Target sequence: MTAVNPTDPLTTVESSSNSQAAPPAFLWKLWIYTNYDCNLKCSYCVAKSGPNAPRRALGMDNVKRLVEEAVELGFEHIFFTGGEPFLLNEIYEMLAYSSASIKTTVLTNAMLLRGTRLEKLCAIANENLIVQVSLDGGRPEDHDAYRGPGTWEKTVEGIKLLQAAGFRVRLGTTETPVNSAHLDTLCEFHRSIGILDEDHFIRPLAKRGYSRQGLELGMGNLVPEITVNLDGVFWHPLSTDADMQVNKKIFPLASSVERIKEQLEAIALTGRVPLMTFT

Starting binder sequence: SEEDEVVEFLRGVLKMLRENPELFGYFLRRYAKGVDLDDPEALREVLRRIKKNFPDDFRYLLFFFALIEKAKQ

Computed backbone of the complex, before any changes:
């Protein structure tokens, strides 16, 4: 088998799966696009989300089966994303089902997480459930330039409400021309509110979705992180365009795992290294 | 040793970073700033800090190192 030795030669990382050996790296993260509508229309949105985008909800039945197959295949972590997952009435049931079995992160702009929505989220809280909030700056100007006026303040309030409710909060930042000179300031800001660097993900801007700026990224550039929406299975959550599609059928996930293994073997024969290893 | 090979692989990655900084994530750029690429102990320290602070990235680094080494056979 051309698969990577799952045992880290410098250290052994325990898997959360029931398997005897840790799965290859691309099997430990599963991304689920739950819907495509969003309360924001961010200028760089890879999903082309917005208030008027068709919802295209994946649905609880599909999510339930995805969780079950992911656990069976040895995935260690499921990520829920989209447009804005908290627009879905079903999101709480999806997160509760997933986080009962496996480490689960939901990505959100956090602006809606107050009142009833926050109460419903608190009702399903557990040690497996992590909330990742999109924050592009330590100051409003950097964030609002791409995510809309007034959004920084509402997102920061959402972060503080989540922390006060006891959630582990991670931050997701898109590096843009507006914020690139100020990322040290953002890191100082999130540390000042108790969020460590290991809970801060910073990704580059890509020419996908709405953006005409950023890196040209595709299968040859990206570490695969299996991604699912209504249209099938994709190489990476960065894009669900046709050139990133692995399979038009969502199920069984195992067949898409095999296709990705074959493509990784072909890429390895070229001697190229994915340039996005440390995003 | 196998660790020495991973350190040499990291040296190659960091060399590419210096030539093409826009292709690499913010934290790798910050952790590798000013590193002497000809000093193996400096490279080991970078590797140790990535392992500690960005374990997912560390796992991917090792995965692709091993995959490319296998393909050379």
């Amino acid at each position: 088998m051309t698969a990577v030795n799952p045992t880290d030669p410098l250290t052994t990382v325990e898997s959360s799966s029931n398997s005897q050996a840790a799965p290859p790296a691309f099997l430990w993260k599963l991304w689920i696009y739950t819907n495509y509508d969003c309360n924001l229309k961010c200028s760089y949105c890879v999903a082309k989300s917005g208030p008027n985008a068709p919802r295209r909800a994946l649905g609880m039945d599909n999510v339930k089966r995805l969780v079950e197959e992911a656990v069976e295949l040895g995935f260690e972590h499921i990520f829920f994303t989209g447009g804005e997952p908290f627009l879905l009435n079903e999101i709480y049931e999806m997160l509760a089902y997933s986080s009962a079995s496996i480490k689960t992160t939901v990505l959100t702009n956090a602006m809606l997480l107050r009142g009833t929505r926050l109460e419903k989220l608190c009702a399903i809280a557990n040690e497996n459930l992590i909330v990742q909030v999109s924050l592009d700056g330590g100051r409003p100007e950097d964030h609002d330039a791409y995510r809309g006026p007034g959004t920084w303040e509402k997102t920061v309030e959402g972060i503080k409400l989540l922390q006060a409710a006891g959630f582990r909060v991670r931050l997701g930042t898109t590096e843009t021309p507006v914020n690139s000179a100020h990322l040290d300031t953002l890191c100082e800001f999130h540390r000042s509110i108790g969020i460590l660097d290991e809970d801060h993900f910073i990704r580059p801007l890509a020419k996908r979705g709405y953006s005409r700026q950023g890196l040209e990224l595709g299968m040859g550039n990206l570490v695969p992180e299996i991604t699912v929406n209504l249209d099938g299975v994709f190489w990476h959550p960065l894009s669900t365009d046709a050139d990133m599609q692995v399979n038009k059928k969502i199920f069984p996930l195992a067949s898409s795992v095999e296709r990705i293994k074959e493509q990784l073997e072909a890429i390895a024969l070229t001697g190229r290294v994915p340039l996005m290893t440390f995003t | 040793s196998e660790e020495d090979e991973v350190v040499e692989f990291l040296r190659g990655v960091l060399k590419m970073l210096r030539e093409n900084p826009e292709l690499f994530g913010y934290f790798l750029r910050r952790y590798a700033k000013g590193v002497d690429l000809d000093d193996p102990e400096a490279l080991r320290e970078v590797l140790r800090r990535i392992k500690k602070n960005f374990p997912d990235d560390f796992r991917y680094l090792l995965f692709f190192f091993a995959l490319i080494e296998k393909a050379k056979q």

The target was a radical SAM core domain-containing protein from the Terrabacteria group, possibly a single domain of it, and the binder was a 73-residue helical minibinder. At the start, binder helix 4 lay along a largely hydrophobic surface that included target F26, W28, V223, L264 and P274. Helix 2 reached target E175 and L215, and helix 1 touched target V273. All structures and effects on binding described here were predicted by computer, not measured. Each design was made from, and compared with, the best one so far, called the template.

The first design replaced an arginine in binder helix 2 with leucine, R29L, and computed binding fell sharply. The arginine had formed a salt bridge with target E175, which leucine cannot do. The variant could not be placed on the target with confidence, so its contacts were unknown, and the substitution was dropped.

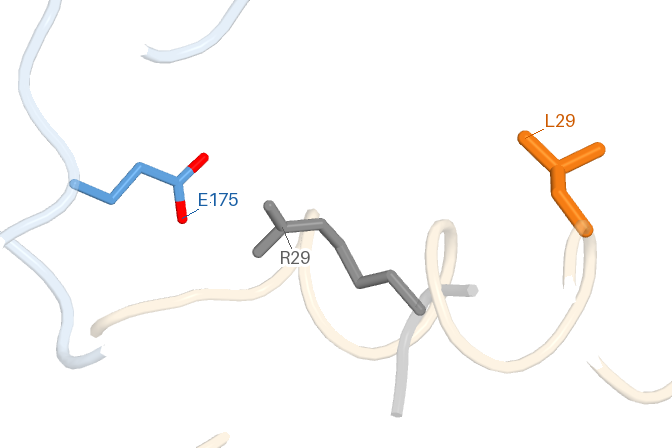
R29L near target E175, with the variant laid onto the template's pose; the old side chain is gray, the new one orange and target residues blue. These views use one predicted model apiece and draw its polar contacts as dashes; a bond that most other predictions lack is treated as absent in the text.

A design combining Y26R, F27S and L67K underperformed badly in silico. In a different pose, binder R26 made a salt bridge with target E175, and S27 hydrogen-bonded to the backbone of target I202. In helix 4, however, K67 lost the leucine's packing against target L264 and A268. A charge probably suited that hydrophobic patch poorly, though the three effects could not be separated. None of the substitutions was kept.

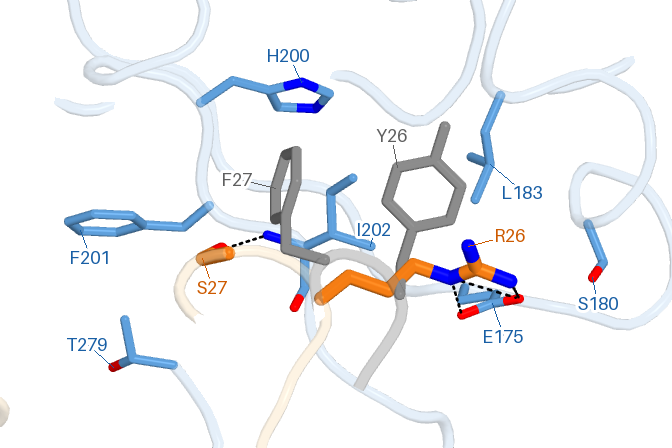
Y26R and F27S, with target residues including E175, L183, I202 and T279.

With L23I, in helix 2, computed binding went up. The leucine had rested on target L215, whereas the isoleucine reached target L217, N221 and M276. Binder Y26 took over the contact with L215, and binder R30 gained a hydrogen bond to target T277. Moving the branch of the side chain closer to the backbone apparently improved the fit against these loops. This design became the template.

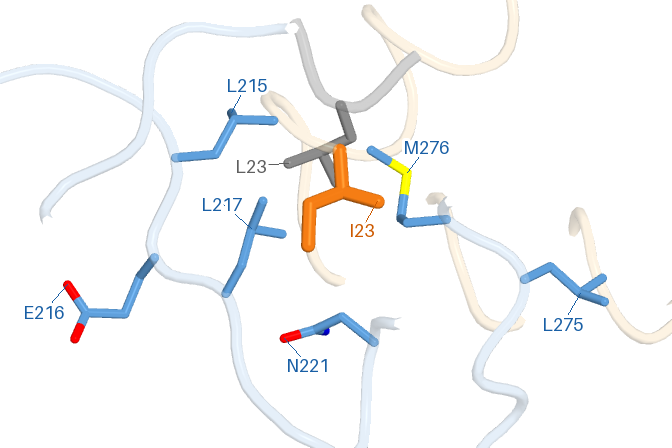
L23I among target L215, L217, N221 and M276.

Next came G25K, L28E and P40I together, and the design outperformed the template in silico. Binder K25 formed a salt bridge with target E175, where glycine had made no lasting contact. Positions 28 and 40 stayed off the target before and after. As the pose shifted, binder Y26 left target L215 to hydrogen-bond with E175 and pack against F278, while binder R29 settled on target I202 and R30 lost its hydrogen bond. The added positive charge was a plausible cause of the gain, but it was not tested alone. All three substitutions were carried forward.

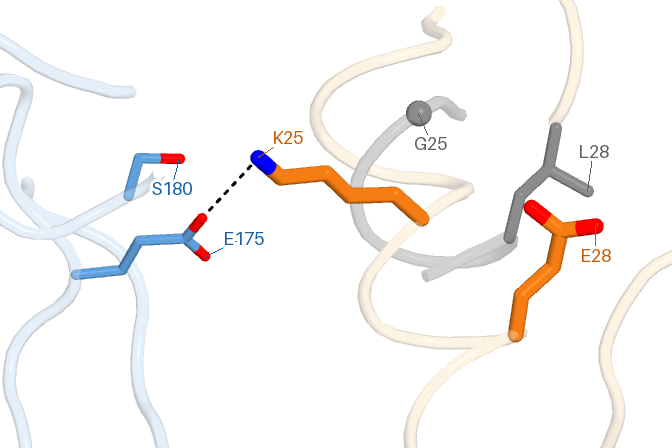
G25K and L28E, with target E175 and S180.

Computed binding dropped steeply with Y26D, F58Y and Y60Q. Binder Y26 had hydrogen-bonded to target E175 and covered R203, P204 and F278, but the aspartate engaged only target I202. Binder Y60 had lain among target F26, W28, V223, P224 and P274, and glutamine retained only V223. Position 58 made no steady contact in either form. Losing two well-packed rings, with a shift in pose, probably explained the result, and the template stood.

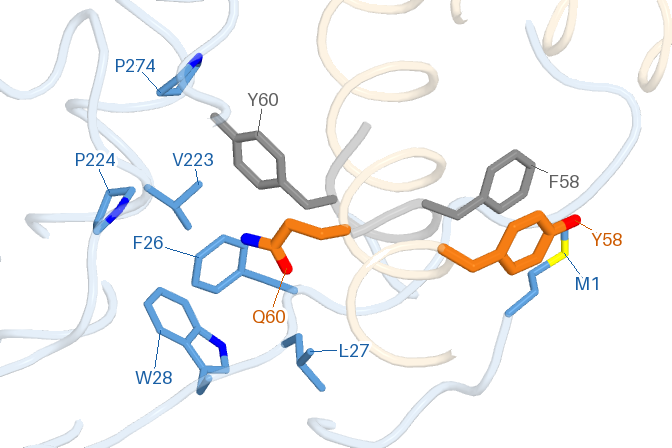
Y60Q and F58Y, with target residues including F26, W28, V223 and P274.

R29V also underperformed by a wide margin in silico and was discarded. Short and uncharged, valine kept neither the salt bridge to target E175 nor the packing on target I202, and the pose moved. Binder K25 was evidently not enough to make up for the missing arginine.

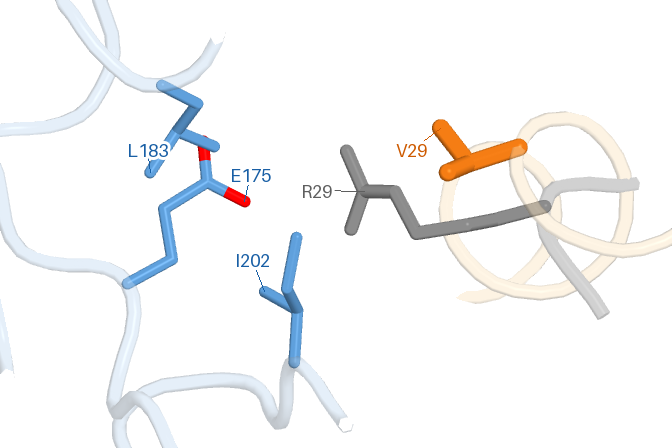
R29V beside target E175, L183 and I202.

A71G, near the end of helix 4, left computed binding essentially unchanged. The alanine had packed against target L269, which glycine only grazed. This peripheral contact seemed to contribute little, and the template kept its alanine.

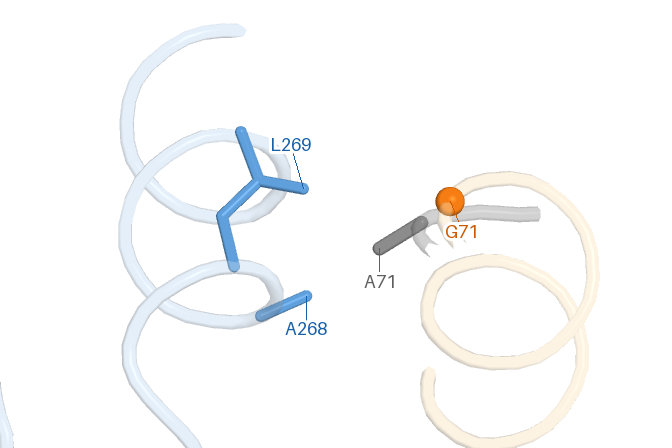
A71G next to target A268 and L269.

Putting tryptophan into binder helix 1, V13W, brought computed binding far down. The valine had touched target V273 and L275, but the much larger ring touched only V273. Binder Y26 and R30 also lost their packing on target F278 and T277, respectively. The bulk may have disturbed how neighboring parts of the binder sat, and the valine was retained.

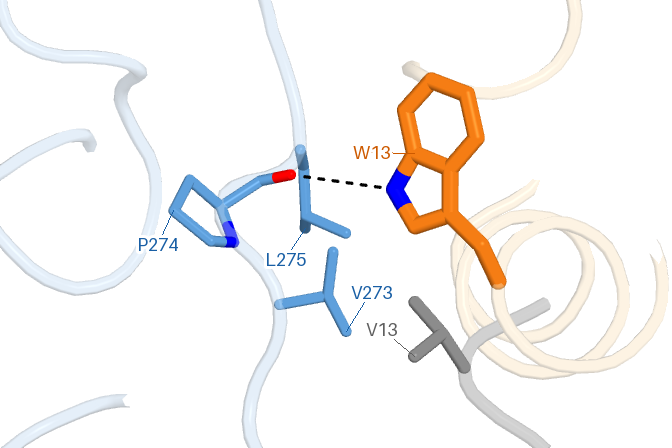
Binder V13W against target V273, P274 and L275.

The F63L design underperformed the template in silico. In helix 4, the phenylalanine had packed on target T7, A25 and F26. Leucine held on to F26 and picked up target L10, but lost the others as the pose shifted. A broad ring appeared to suit this spot better than a smaller aliphatic group, so F63 stayed.

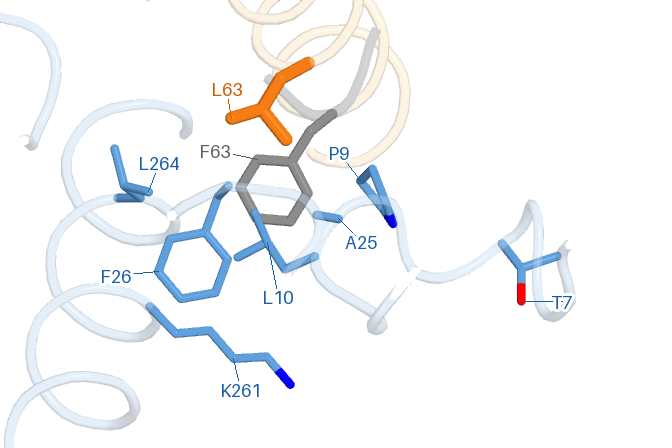
F63L, with target residues including T7, L10, A25 and F26.

After E2L, at the start of helix 1, computed binding rose. The glutamate had made no steady contact, and the leucine only brushed target V4 and L10. Elsewhere, binder L67 gained packing on target A268. A nonpolar residue may have been a better neighbor for the target's N-terminal segment, but such light contacts did not fully explain the gain. The design became the new template.

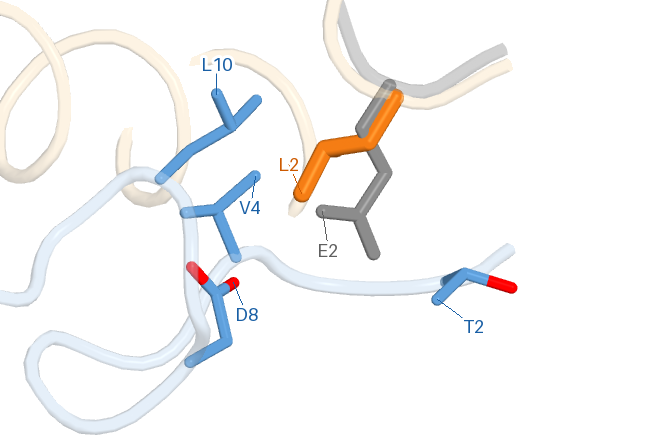
E2L near target T2, V4, D8 and L10.

I40L, in helix 3, performed about as well as the template in silico. Neither side chain engaged the target, and a lost contact between binder Y60 and target L264 had no evident cost. Isoleucine was kept.

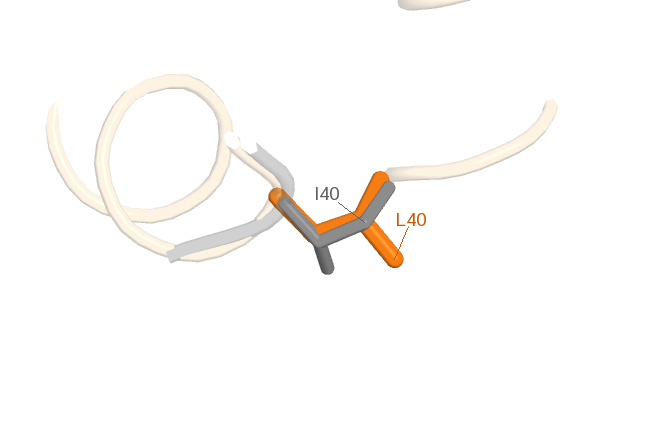
I40L, with no target residue close enough to be drawn.

Combining L14F, R29I and F63Q caused a large fall in computed binding. Binder position 14 lost its faint contact with target L275. Binder I29 still packed on target I202 but could not pair with E175. Binder Q63 stayed on target A25 and F26 and hydrogen-bonded to the latter's backbone, yet gave up target K261 and L264. The pose shifted, and no one substitution could be blamed, although positions 29 and 63 had each proved sensitive before. The set was rejected.

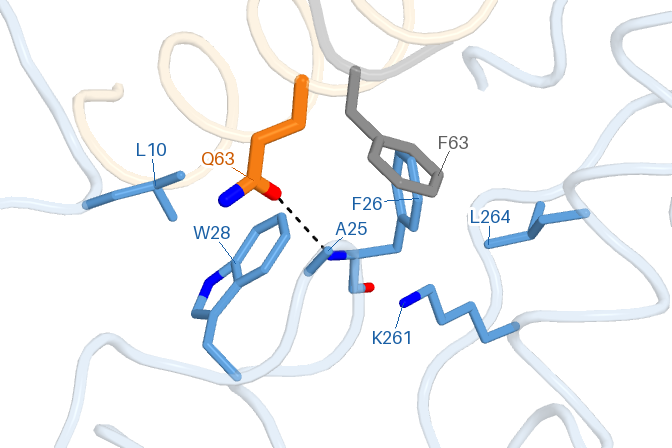
F63Q, with target residues including A25, F26, K261 and L264.

Lengthening an acidic side chain in helix 4, D56E, lowered computed binding. Both residues packed on target W28 and lay near the like charge of target E76, but only aspartate hydrogen-bonded to W28. Nearby, binder R59 and Y60 lost contacts with target A25. The extra methylene probably spoiled the local geometry without relieving the repulsion, and D56 remained.

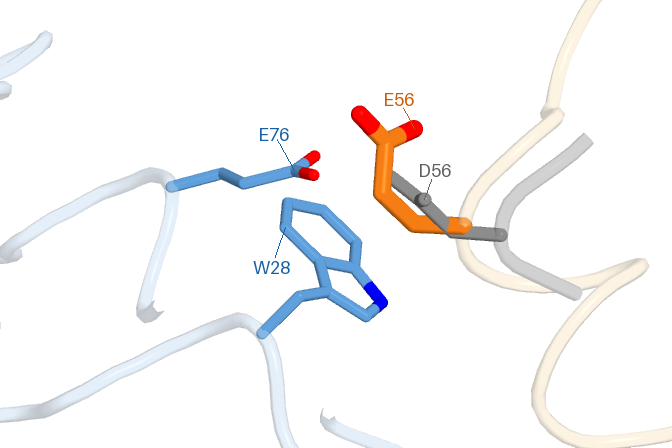
D56E between target W28 and E76.

A design carrying K25Q, R30K and Q73F fell far short of the template in silico. Binder Q25 lost the salt bridge to target E175, K30 exchanged packing on target T277 for a hydrogen bond, and position 73 remained away from the target. In the shifted pose, binder Y26 also lost its hydrogen bond to E175. Weaker ties to that glutamate were a likely cause, though not an isolated one, and the template was unchanged.

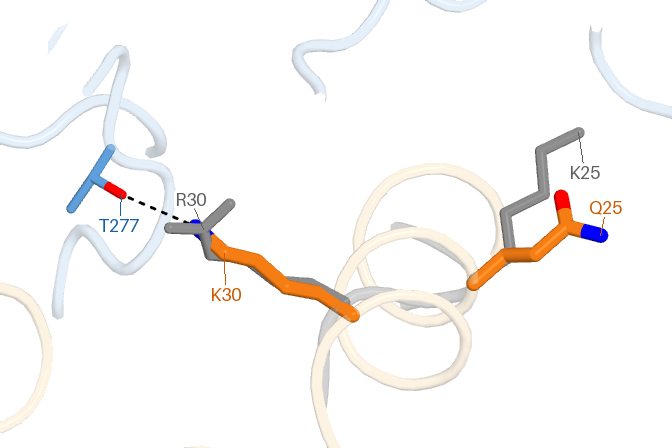
R30K and K25Q, with target T277 and the old binder laid onto the new pose.

On its own, R29I made computed binding go down and was not adopted. Isoleucine kept no steady contact with either target E175 or I202. Like leucine and valine before it, it suggested that hydrophobic character could not replace the arginine's charge and reach.

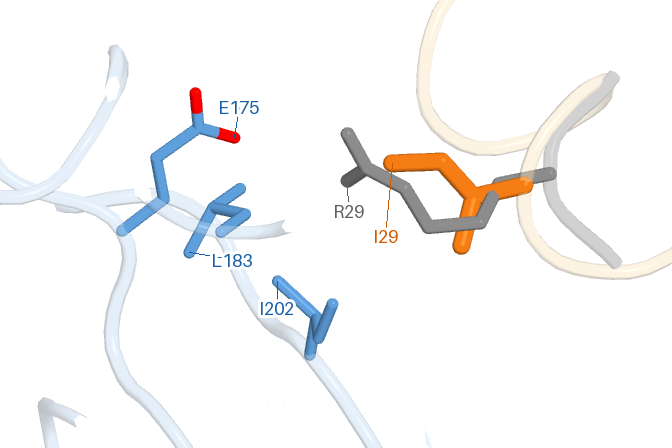
R29I facing target E175, L183 and I202.

Enlarging the ring at binder position 60, Y60W, gave a design that underperformed in silico. Tryptophan preserved most of the tyrosine's packing and its hydrogen bond to the backbone of target P274. It lost the contact with target W28, however, along with a backbone-to-backbone hydrogen bond to target A25. Tyrosine seemed the closer fit and was retained.

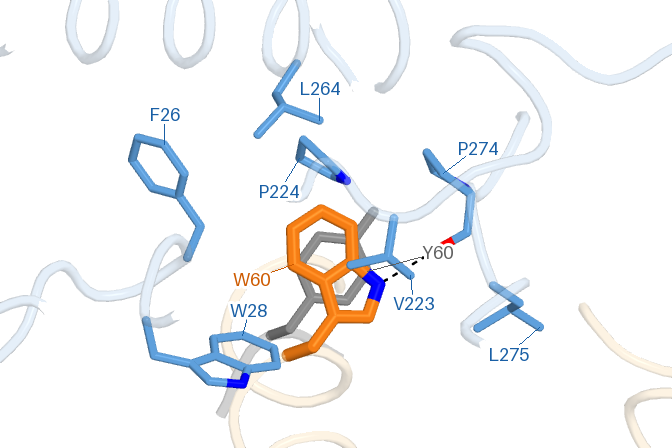
Y60W among target F26, W28, V223, P224, L264 and P274.

The best design overall was therefore the template carrying E2L, L23I, G25K, L28E and P40I. It far outperformed the starting binder in silico, and its interface was predicted with confidence.

Final binder sequence: SLEDEVVEFLRGVLKMLRENPEIFKYFERRYAKGVDLDDIEALREVLRRIKKNFPDDFRYLLFFFALIEKAKQ

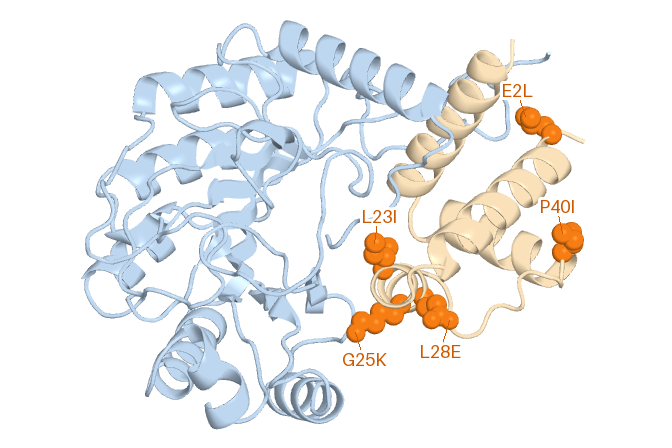
The final complex, with the target in pale blue, the binder in pale orange and the side chains that differ from the start as orange spheres.

For this target, the predictions favored a binder that met two different surfaces. Around target E175, they favored positive charge and hydrogen bonding from helix 2. Arginine at position 29 had the clearest support, while the case for K25 and Y26 came from combined substitutions. Along the hydrophobic surface running from target F26 and W28 to L264, A268 and P274, they favored helix 4 with tyrosine at 60 and phenylalanine at 63, backed by the packing of F64 and L67 and a short aspartate at 56. Isoleucine at binder position 23, valine at 13 and leucine at 2 suited the flanks, whereas positions 40 and 71 tolerated the small changes tried. The changes predicted to weaken binding, and so best avoided, were aliphatic residues at 29, tryptophan at 13 or 60, leucine at 63, a longer acid at 56 and, less certainly, polar replacements along the hydrophobic face of helix 4.